# Editing a minibinder against a plasmid stabilization protein

The target is a plasmid stabilization protein from the Parcubacteria group, possibly a single domain of it.

Target sequence: MKIIFHRDFHKRYEKMRPSEQKRTDERIRIFQQNRSHPILNNHTLSYPYEGCRSINITGDLRAVFREIAPDVIRFIIAGTHAELYE

Starting binder: SVAAFFKEIIISQDYSDEEKKFIIAVYEYLYNNGPDDNSPKGQRKYKEKLIKELKKKKDFSNLSDKELEEKIDEVLFF

Here is the predicted structure of the unmutated complex.
């Protein structure tokens, strides 16, 4: 598996509180080992994120990703539910 | 540090050594200089500045501006 991070993901990550960054790090490591791990709540998204999936980080904070090629994952953005849909 | 986590992830992936060096250099630039302002003009200026910095490094000095821009787009903007 190859994982790469879009600049929008980095931009939001930089603004996370240290505890949220730590949880993000932990969830991405779990994703590397098993993207289907139940704690991730990995699921498809609808409009406006068609073709993307989401994993849960903490509270309502999510990481949005897309499989851009076989076994190649791009994390596109992170955000709360409000930030992603408003 | 924040850059340390992303470097760790890239190092552990199935990228070639050359791909790892490039992605890490781009992420280091991002965290050292901050992100772009999301405007088309700001993104062009950001990429131009990043290309100039990458060309100072021996590993990337033989790549054209066009080749570097394509690789930057794949790492950060696509």
């Amino acid at each position: 598996m190859k994982i790469i991070f879009h600049r929008d993901f980095h931009k939001r990550y930089e603004k996370m509180r240290p505890s949220e960054q730590k949880r993000t790090d932990e969830r991405i490591r779990i994703f590397q080992q098993n993207r289907s791990h139940p704690i991730l709540n990995n699921h498809t998204l609808s409009y406006p994120y068609e073709g993307c999936r989401s994993i849960n980080i903490t509270g309502d904070l999510r990481a949005v990703f897309r499989e851009i090629a076989p076994d190649v994952i791009r994390f596109i953005i992170a955000g709360t539910h409000a930030e992603l849909y408003e | 540090s924040v850059a340390a986590f992303f470097k760790e992830i890239i190092i552990s992936q199935d990228y070639s050594d050359e791909e790892k060096k490039f992605i890490i250099a781009v992420y280091e630039y991002l965290y050292n200089n901050g992100p772009d302002d999301n405007s088309p003009k700001g993104q062009r200026k950001y990429k131009e500045k990043l290309i100039k910095e990458l060309k100072k490094k021996k590993d990337f000095s033989n790549l054209s501006d066009k080749e570097l821009e394509e690789k930057i787009d794949e790492v950060l903007f696509f």

All structures and outcomes here are predictions; none comes from a binding measurement.

## Trial 1: F5M+F6M+Y31R

In the starting binder, F5 rests against target D25, I28 and R29, F6 against target F5, F9, H10 and Y13, and Y31 against target H10 and E14. What does replacing these rings with flexible chains do?

Result: Computed binding goes down sharply, with no reliable pose, so the start remains the best design so far. Flexible chains may cover these surfaces less well than rings.

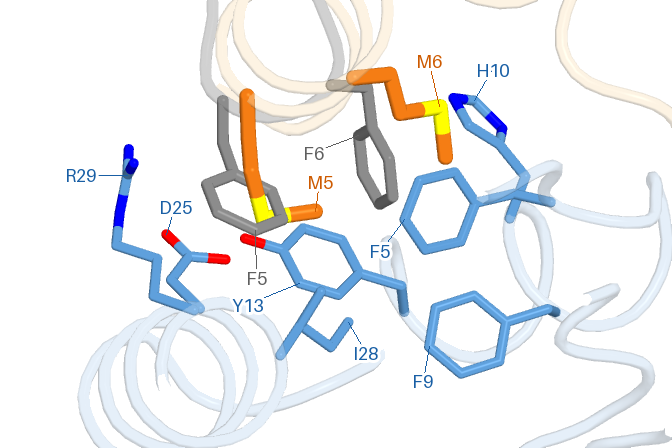
F5M+F6M near target F5, F9, H10, Y13, D25, I28 and R29, with old side chains gray, new ones orange and target residues blue. Here and below, any dashes link polar atoms that lie close in one sampled model; the description keeps to bonds found in a majority of the models.

## Trial 2: F5D+E19V+E74A+L76V

Binder F5 covers target I28, and E19 grazes target K2. The backbone of binder E74 hydrogen-bonds to target R74, and that of L76 to target H6 and R7. How do these edits fare?

Result: The variant is predicted to bind far worse and is dropped. Its placement is uncertain, but putting a charge beside target I28 could be costly.

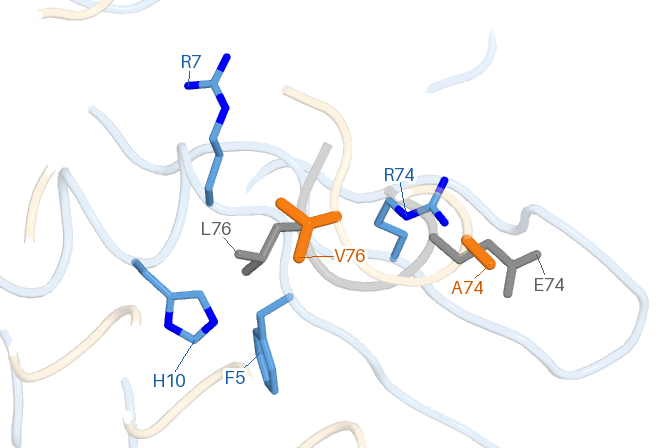
L76V+E74A on the earlier pose, with target F5, R7, H10 and R74.

## Trial 3: S12Y+Y27R+L30I+N38K

Binder S12 hydrogen-bonds to target Q32, Y27 to the target F5 backbone, and N38 to target R7 and K11. Binder L30 touches target H10. What follows from changing all four?

Result: This much poorer predicted binder has no dependable pose and is discarded. New positive charges near target R7 and K11 may be repelled.

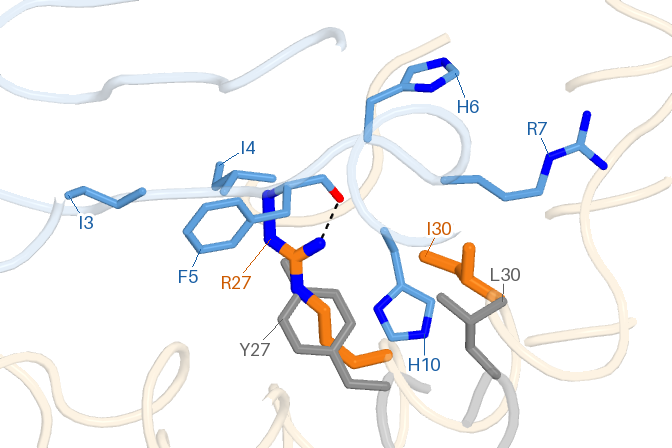
Y27R+L30I with target I4, F5, H6, R7 and H10.

## Trial 4: I11K+Y15F+F77M

Binder I11 makes no lasting target contact, Y15 leans on target K2, and F77 meets target H6 and R7. Does binding change?

Result: Computed binding falls steeply, and the edits are not kept. No trustworthy pose emerges to explain why.

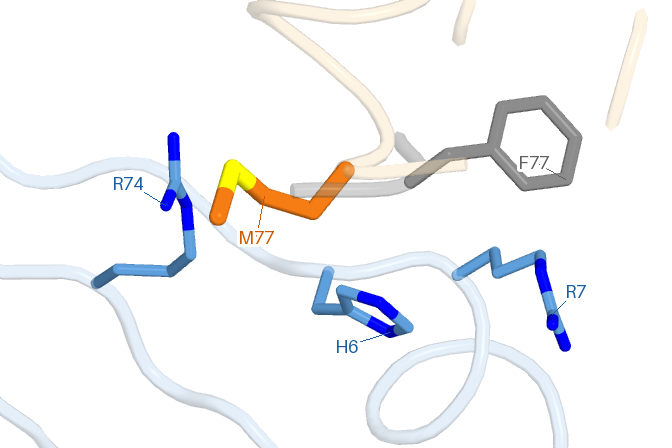
F77M on the earlier pose, with target H6, R7 and R74.

## Trial 5: F5L+E19D+Q43H

Binder F5 lies across target D25, I28 and R29, while E19 and Q43 only brush target K2 and R7, respectively. What do these substitutions do?

Result: The variant is predicted to bind far more weakly, lacks a clear pose and is dropped. Leucine may be too small for F5's role, though that edit is not isolated.

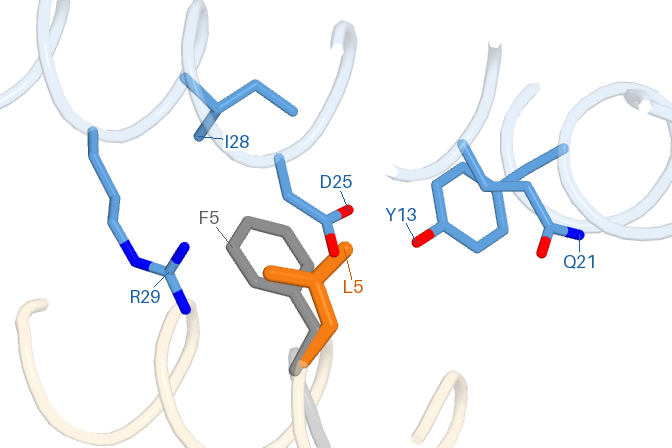
F5L on the earlier pose, with target Y13, D25, I28 and R29.

## Trial 6: Y27F+F77M+F78Y

Binder Y27 hydrogen-bonds to the target F5 backbone. The backbones of binder F77 and F78 bond to target H6 and R74, respectively. How does this combination compare?

Result: It is predicted to bind much worse, with uncertain placement, and is set aside. Removing Y27's hydroxyl plausibly sacrifices its hydrogen bond.

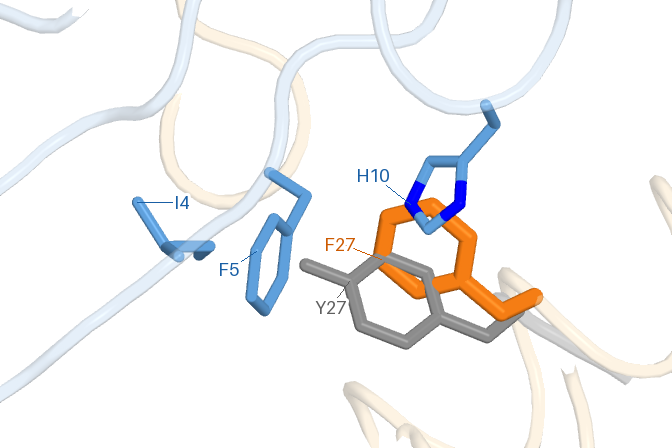
Y27F on the earlier pose, with target I4, F5 and H10.

## Trial 7: F5Y+E8S+Y15R+D36P

Binder E8 and D36 form salt bridges with target R29 and R7, respectively. Binder F5 covers target I28, and Y15 touches target K2. Which way does binding move?

Result: Computed binding goes down, and the start stays. The binder docks differently: Y5 meets target A69, P36 meets target K2, and S8 and R15 lack stable contacts. Losing the salt bridges may help dislodge it.

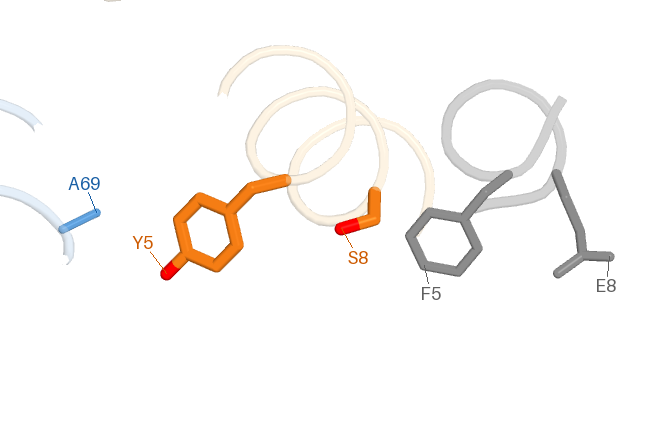
F5Y+E8S with target A69, the old binder overlaid on the new pose.

## Trial 8: V2K+F5T+F78I

Binder V2 touches target Y13, F5 covers target I28, and the F78 backbone bonds to target R74. What is the effect?

Result: A far poorer predicted binder emerges and is discarded. The pose is unreliable, but the more polar K2 and T5 probably offer the target less nonpolar surface.

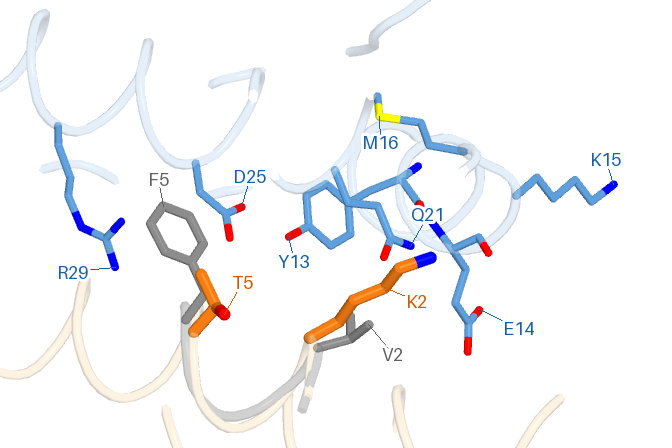
F5T+V2K on the earlier pose, with target Y13, E14, D25 and R29.

## Trial 9: E8D+D14P+N38F

Binder E8 pairs with target R29, D14 skims target M1 and K2, and N38 hydrogen-bonds to target R7 and K11. What happens here?

Result: Computed binding drops heavily, no pose is convincing, and the start stays. Aspartate may be too short to reach target R29.

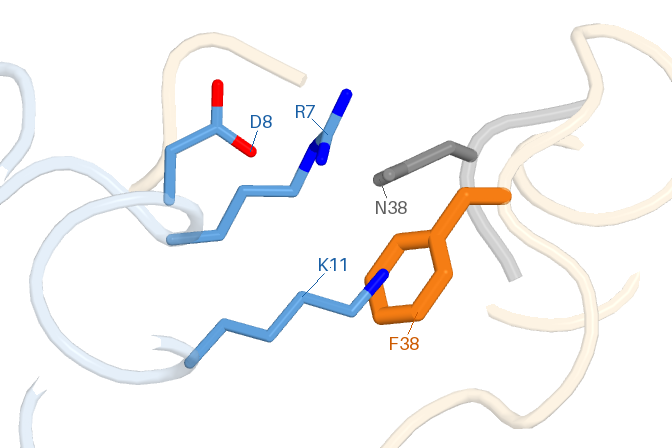
N38F on the earlier pose, with target R7, D8 and K11.

## Trial 10: F6L+Y31W+F77N

Binder F6 nestles among target F5, F9, H10 and Y13. Binder Y31 touches target H10 and E14, and F77 meets target H6 and R7. How does the variant do?

Result: It is predicted to bind far worse, without a settled pose, and is dropped. Leucine may underfill the aromatic site around binder position 6.

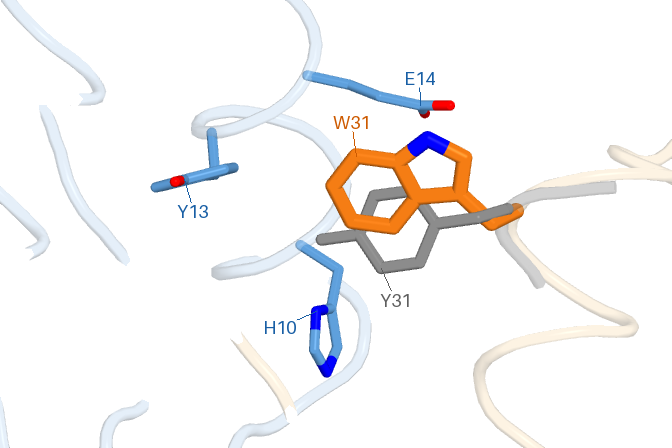
Y31W on the earlier pose, with target H10, Y13 and E14.

## Trial 11: A3P+Y31W+F77G

Binder A3 has no lasting target contact. Binder Y31 hydrogen-bonds to target H10, and F77 leans on target R7 while its backbone bonds to target H6. What do these edits bring?

Result: The variant is predicted to bind better and becomes the best design so far, carrying all three edits forward. Binder P3 and W31 both reach target Y13, and W31 keeps the bond to H10. The G77 backbone bonds to target H6 and R7, although binder V2, D36 and N38 lose contacts.

A broader ring and a more flexible tail may both contribute. Y31W also appears in trial 10, so its companions evidently matter.

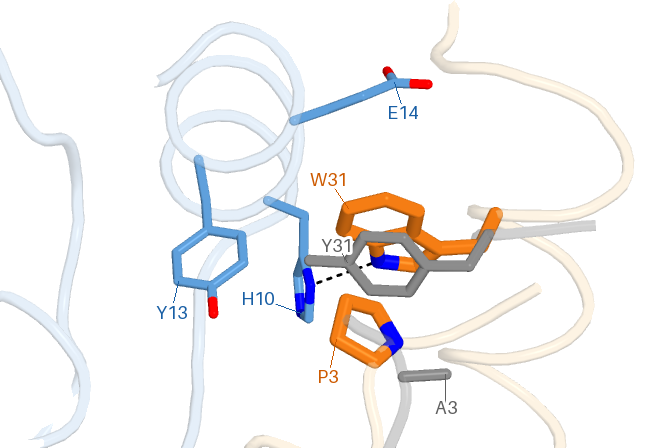
Y31W+A3P with target H10, Y13 and E14.

## Trial 12: S12A+I23T+P35G+F78L

In the new best design so far, S12 bonds to target Q32, I23 grazes target I4, P35 touches target K11, and F78 rests on target R7. What do smaller residues do?

Result: Computed binding goes down greatly, and the edits are dropped. The pose shifts, A12, T23 and L78 hold no stable contacts, and G35 only brushes target R7. Binder L76 and G77 each lose a backbone bond to R7, suggesting a loosened tail.

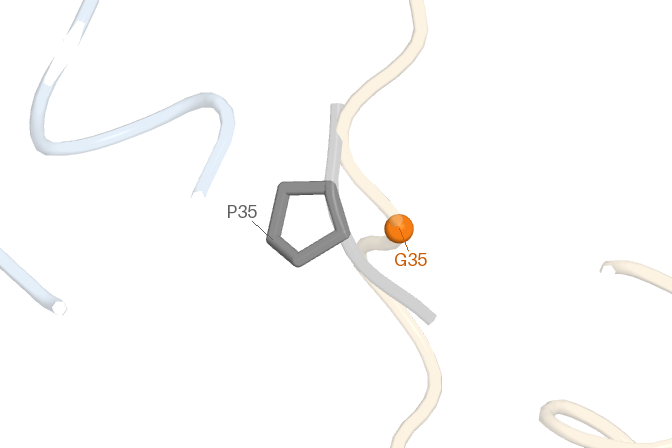
P35G, with the old binder overlaid on the new pose and no target residue near enough to draw.

## Trial 13: P3F+E8D+Y27I

Binder P3 touches target Y13, E8 pairs with target R29, and Y27 lies against target F5 and H10. How does this set fare?

Result: It is predicted to bind much more weakly and is discarded. The pose is doubtful, but isoleucine cannot reproduce Y27's hydrogen bond, which may matter.

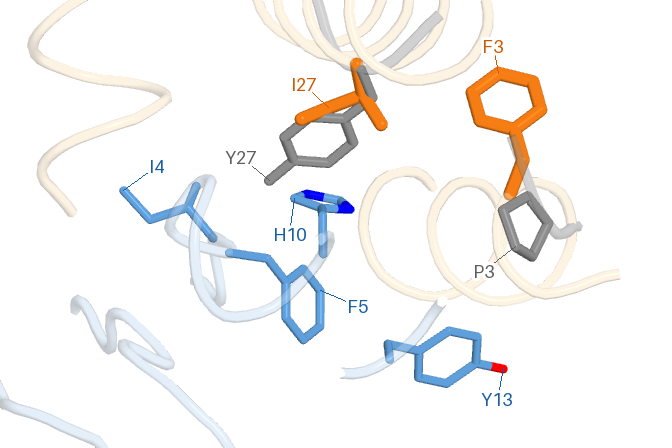
Y27I+P3F on the earlier pose, with target I4, F5, H10 and Y13.

## Trial 14: I9F+I10V+P35V+F60L

Binder I9 touches target I3 and F5, I10 grazes target I3, P35 meets target K11, and F60 has no lasting target contact. What is the outcome?

Result: This is a far poorer predicted binder, and it is not kept. With no reliable pose, the contacts offer no explanation.

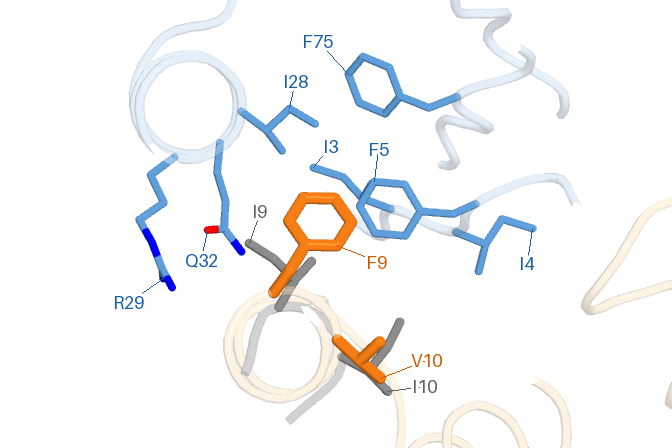
I9F+I10V on the earlier pose, with target I3, F5, I28, R29 and Q32.

## Trial 15: F6L+E8D+W31K

Binder F6 and W31 both touch target H10 and Y13, while E8 pairs with target R29. What does changing them together do?

Result: Computed binding plunges, the pose is uncertain, and trial 11's design stays. Removing both rings probably leaves target H10 and Y13 poorly covered.

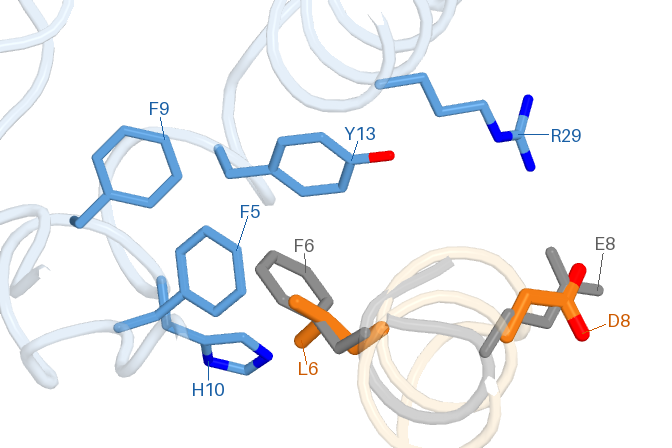
F6L+E8D with target F5, F9, H10, Y13 and R29.

## Trial 16: Q13Y+Y27V+N38E+L76W

Binder Q13, Y27 and L76 hydrogen-bond to the backbones of target I3, F5 and R7, respectively. Binder N38 skims target R7, D8 and K11. How does binding respond?

Result: The variant is predicted to bind far worse, has no credible pose and is dropped. Disturbing the bonds along this stretch of target backbone is a possible cause.

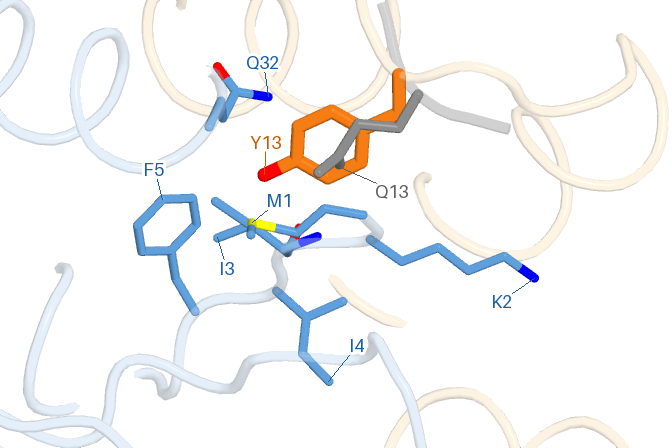
Q13Y with target K2, I3, I4, F5 and Q32.

## Trial 17: I9F+D14P+Y15F+N38D

Binder I9 touches target I3 and F5, D14 grazes target K2, Y15 leans on that lysine, and N38 skims target R7, D8 and K11. What does this combination do?

Result: It is predicted to bind more tightly and becomes the best design so far, with all four edits kept. Binder F9 now also reaches target I28, R29 and Q32, apparently filling the space between strand and helix. Binder P14 meets target M1 and K2, F15 meets target K2 and I4, and D38 only brushes target K11. Binder F5, Q13 and P35 each give up some contact.

Wider nonpolar coverage may explain the gain. Yet I9F, D14P and Y15F each appear in earlier, much poorer predicted binders, so none earns sole credit.

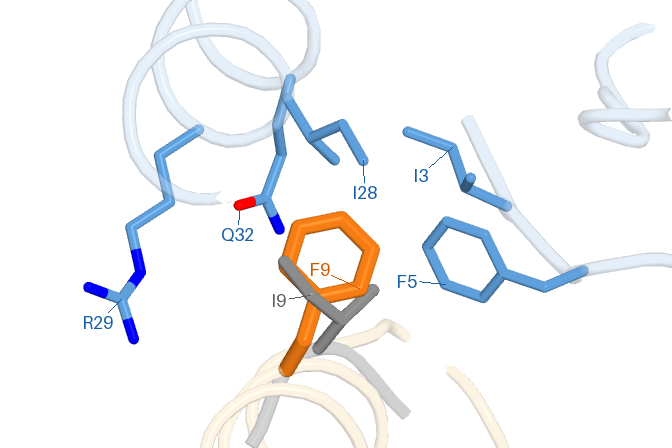
I9F with target I3, F5, I28, R29 and Q32.

## Trial 18: F9Y+L30P+Q43N+E74M

Binder F9 spans target I3, F5, I28, R29 and Q32, and L30 touches target R7 and H10. Binder Q43 grazes target R7, and the E74 backbone bonds to target R74. What changes?

Result: Computed binding goes down a long way, and the edits are discarded. Binder Y9 bonds to target Q32, but S12 stops doing so. Binder M74 gains target I68, while P30 has no stable contact and W31 loses target Y13 and its bond to H10. Proline probably distorts the helix carrying W31.

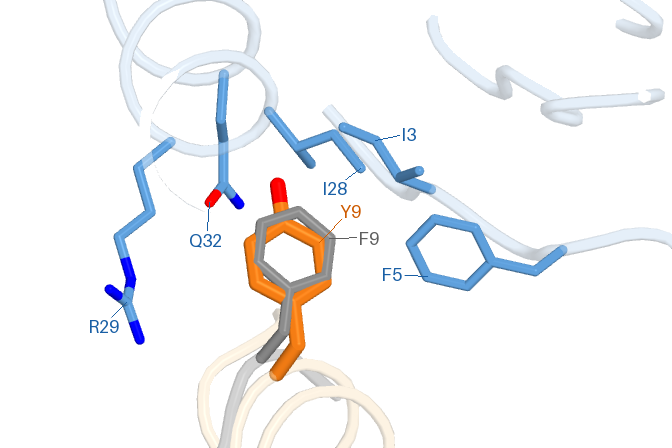
F9Y with target I3, F5, I28, R29 and Q32.

## Trial 19: F6Q+S12Q+F15D

Binder F6 sits among the target's aromatic rings, S12 bonds to target Q32, and F15 touches target K2 and I4. How do these polar replacements fare?

Result: The variant is predicted to bind far more weakly, with no dependable pose, and is dropped. Polar groups likely suit the surfaces beneath binder F6 and F15 poorly.

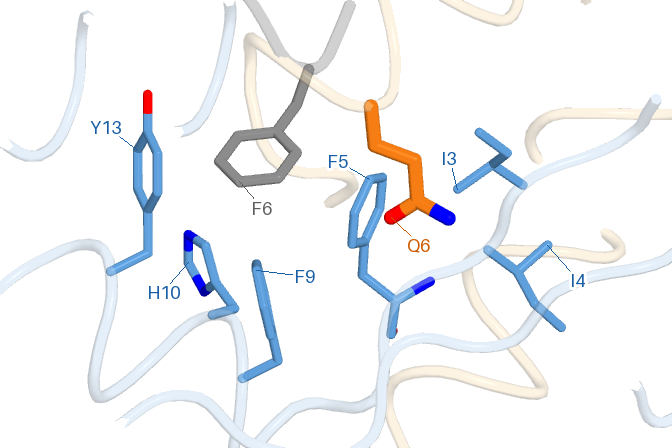
F6Q with target I3, F5, F9, H10 and Y13.

## The best design overall

Trial 17's design carries A3P+I9F+D14P+Y15F+Y31W+N38D+F77G. It has a confidently modelled interface and is predicted to bind far better than the start.

Final binder: SVPAFFKEFIISQPFSDEEKKFIIAVYEYLWNNGPDDDSPKGQRKYKEKLIKELKKKKDFSNLSDKELEEKIDEVLGF

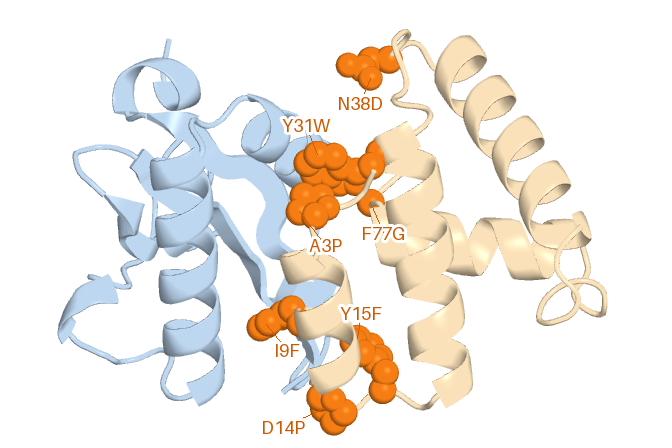
The final complex, with the target pale blue, the binder pale orange and changed side chains as orange spheres.

## What this target wants

Because edits always come in groups, these preferences are inferences. The predictions favor phenylalanines at binder positions 5, 6 and 9, covering the target's aromatic patch and the helix bearing I28 and R29. They also favor binder P3 and W31 against target Y13, L30 against target H10, and P14 and F15 against the target's N-terminal residues.

The favored polar anchors are binder E8 for target R29, S12 for target Q32, and Q13 and Y27 for the target's strand backbone. A tail containing L76 and G77 offers backbone bonds to target H6 and R7.

The predictions argue against replacing binder F5, F6 or Y27, shortening E8, putting lysine or arginine at position 31, or placing proline within the helix at position 30.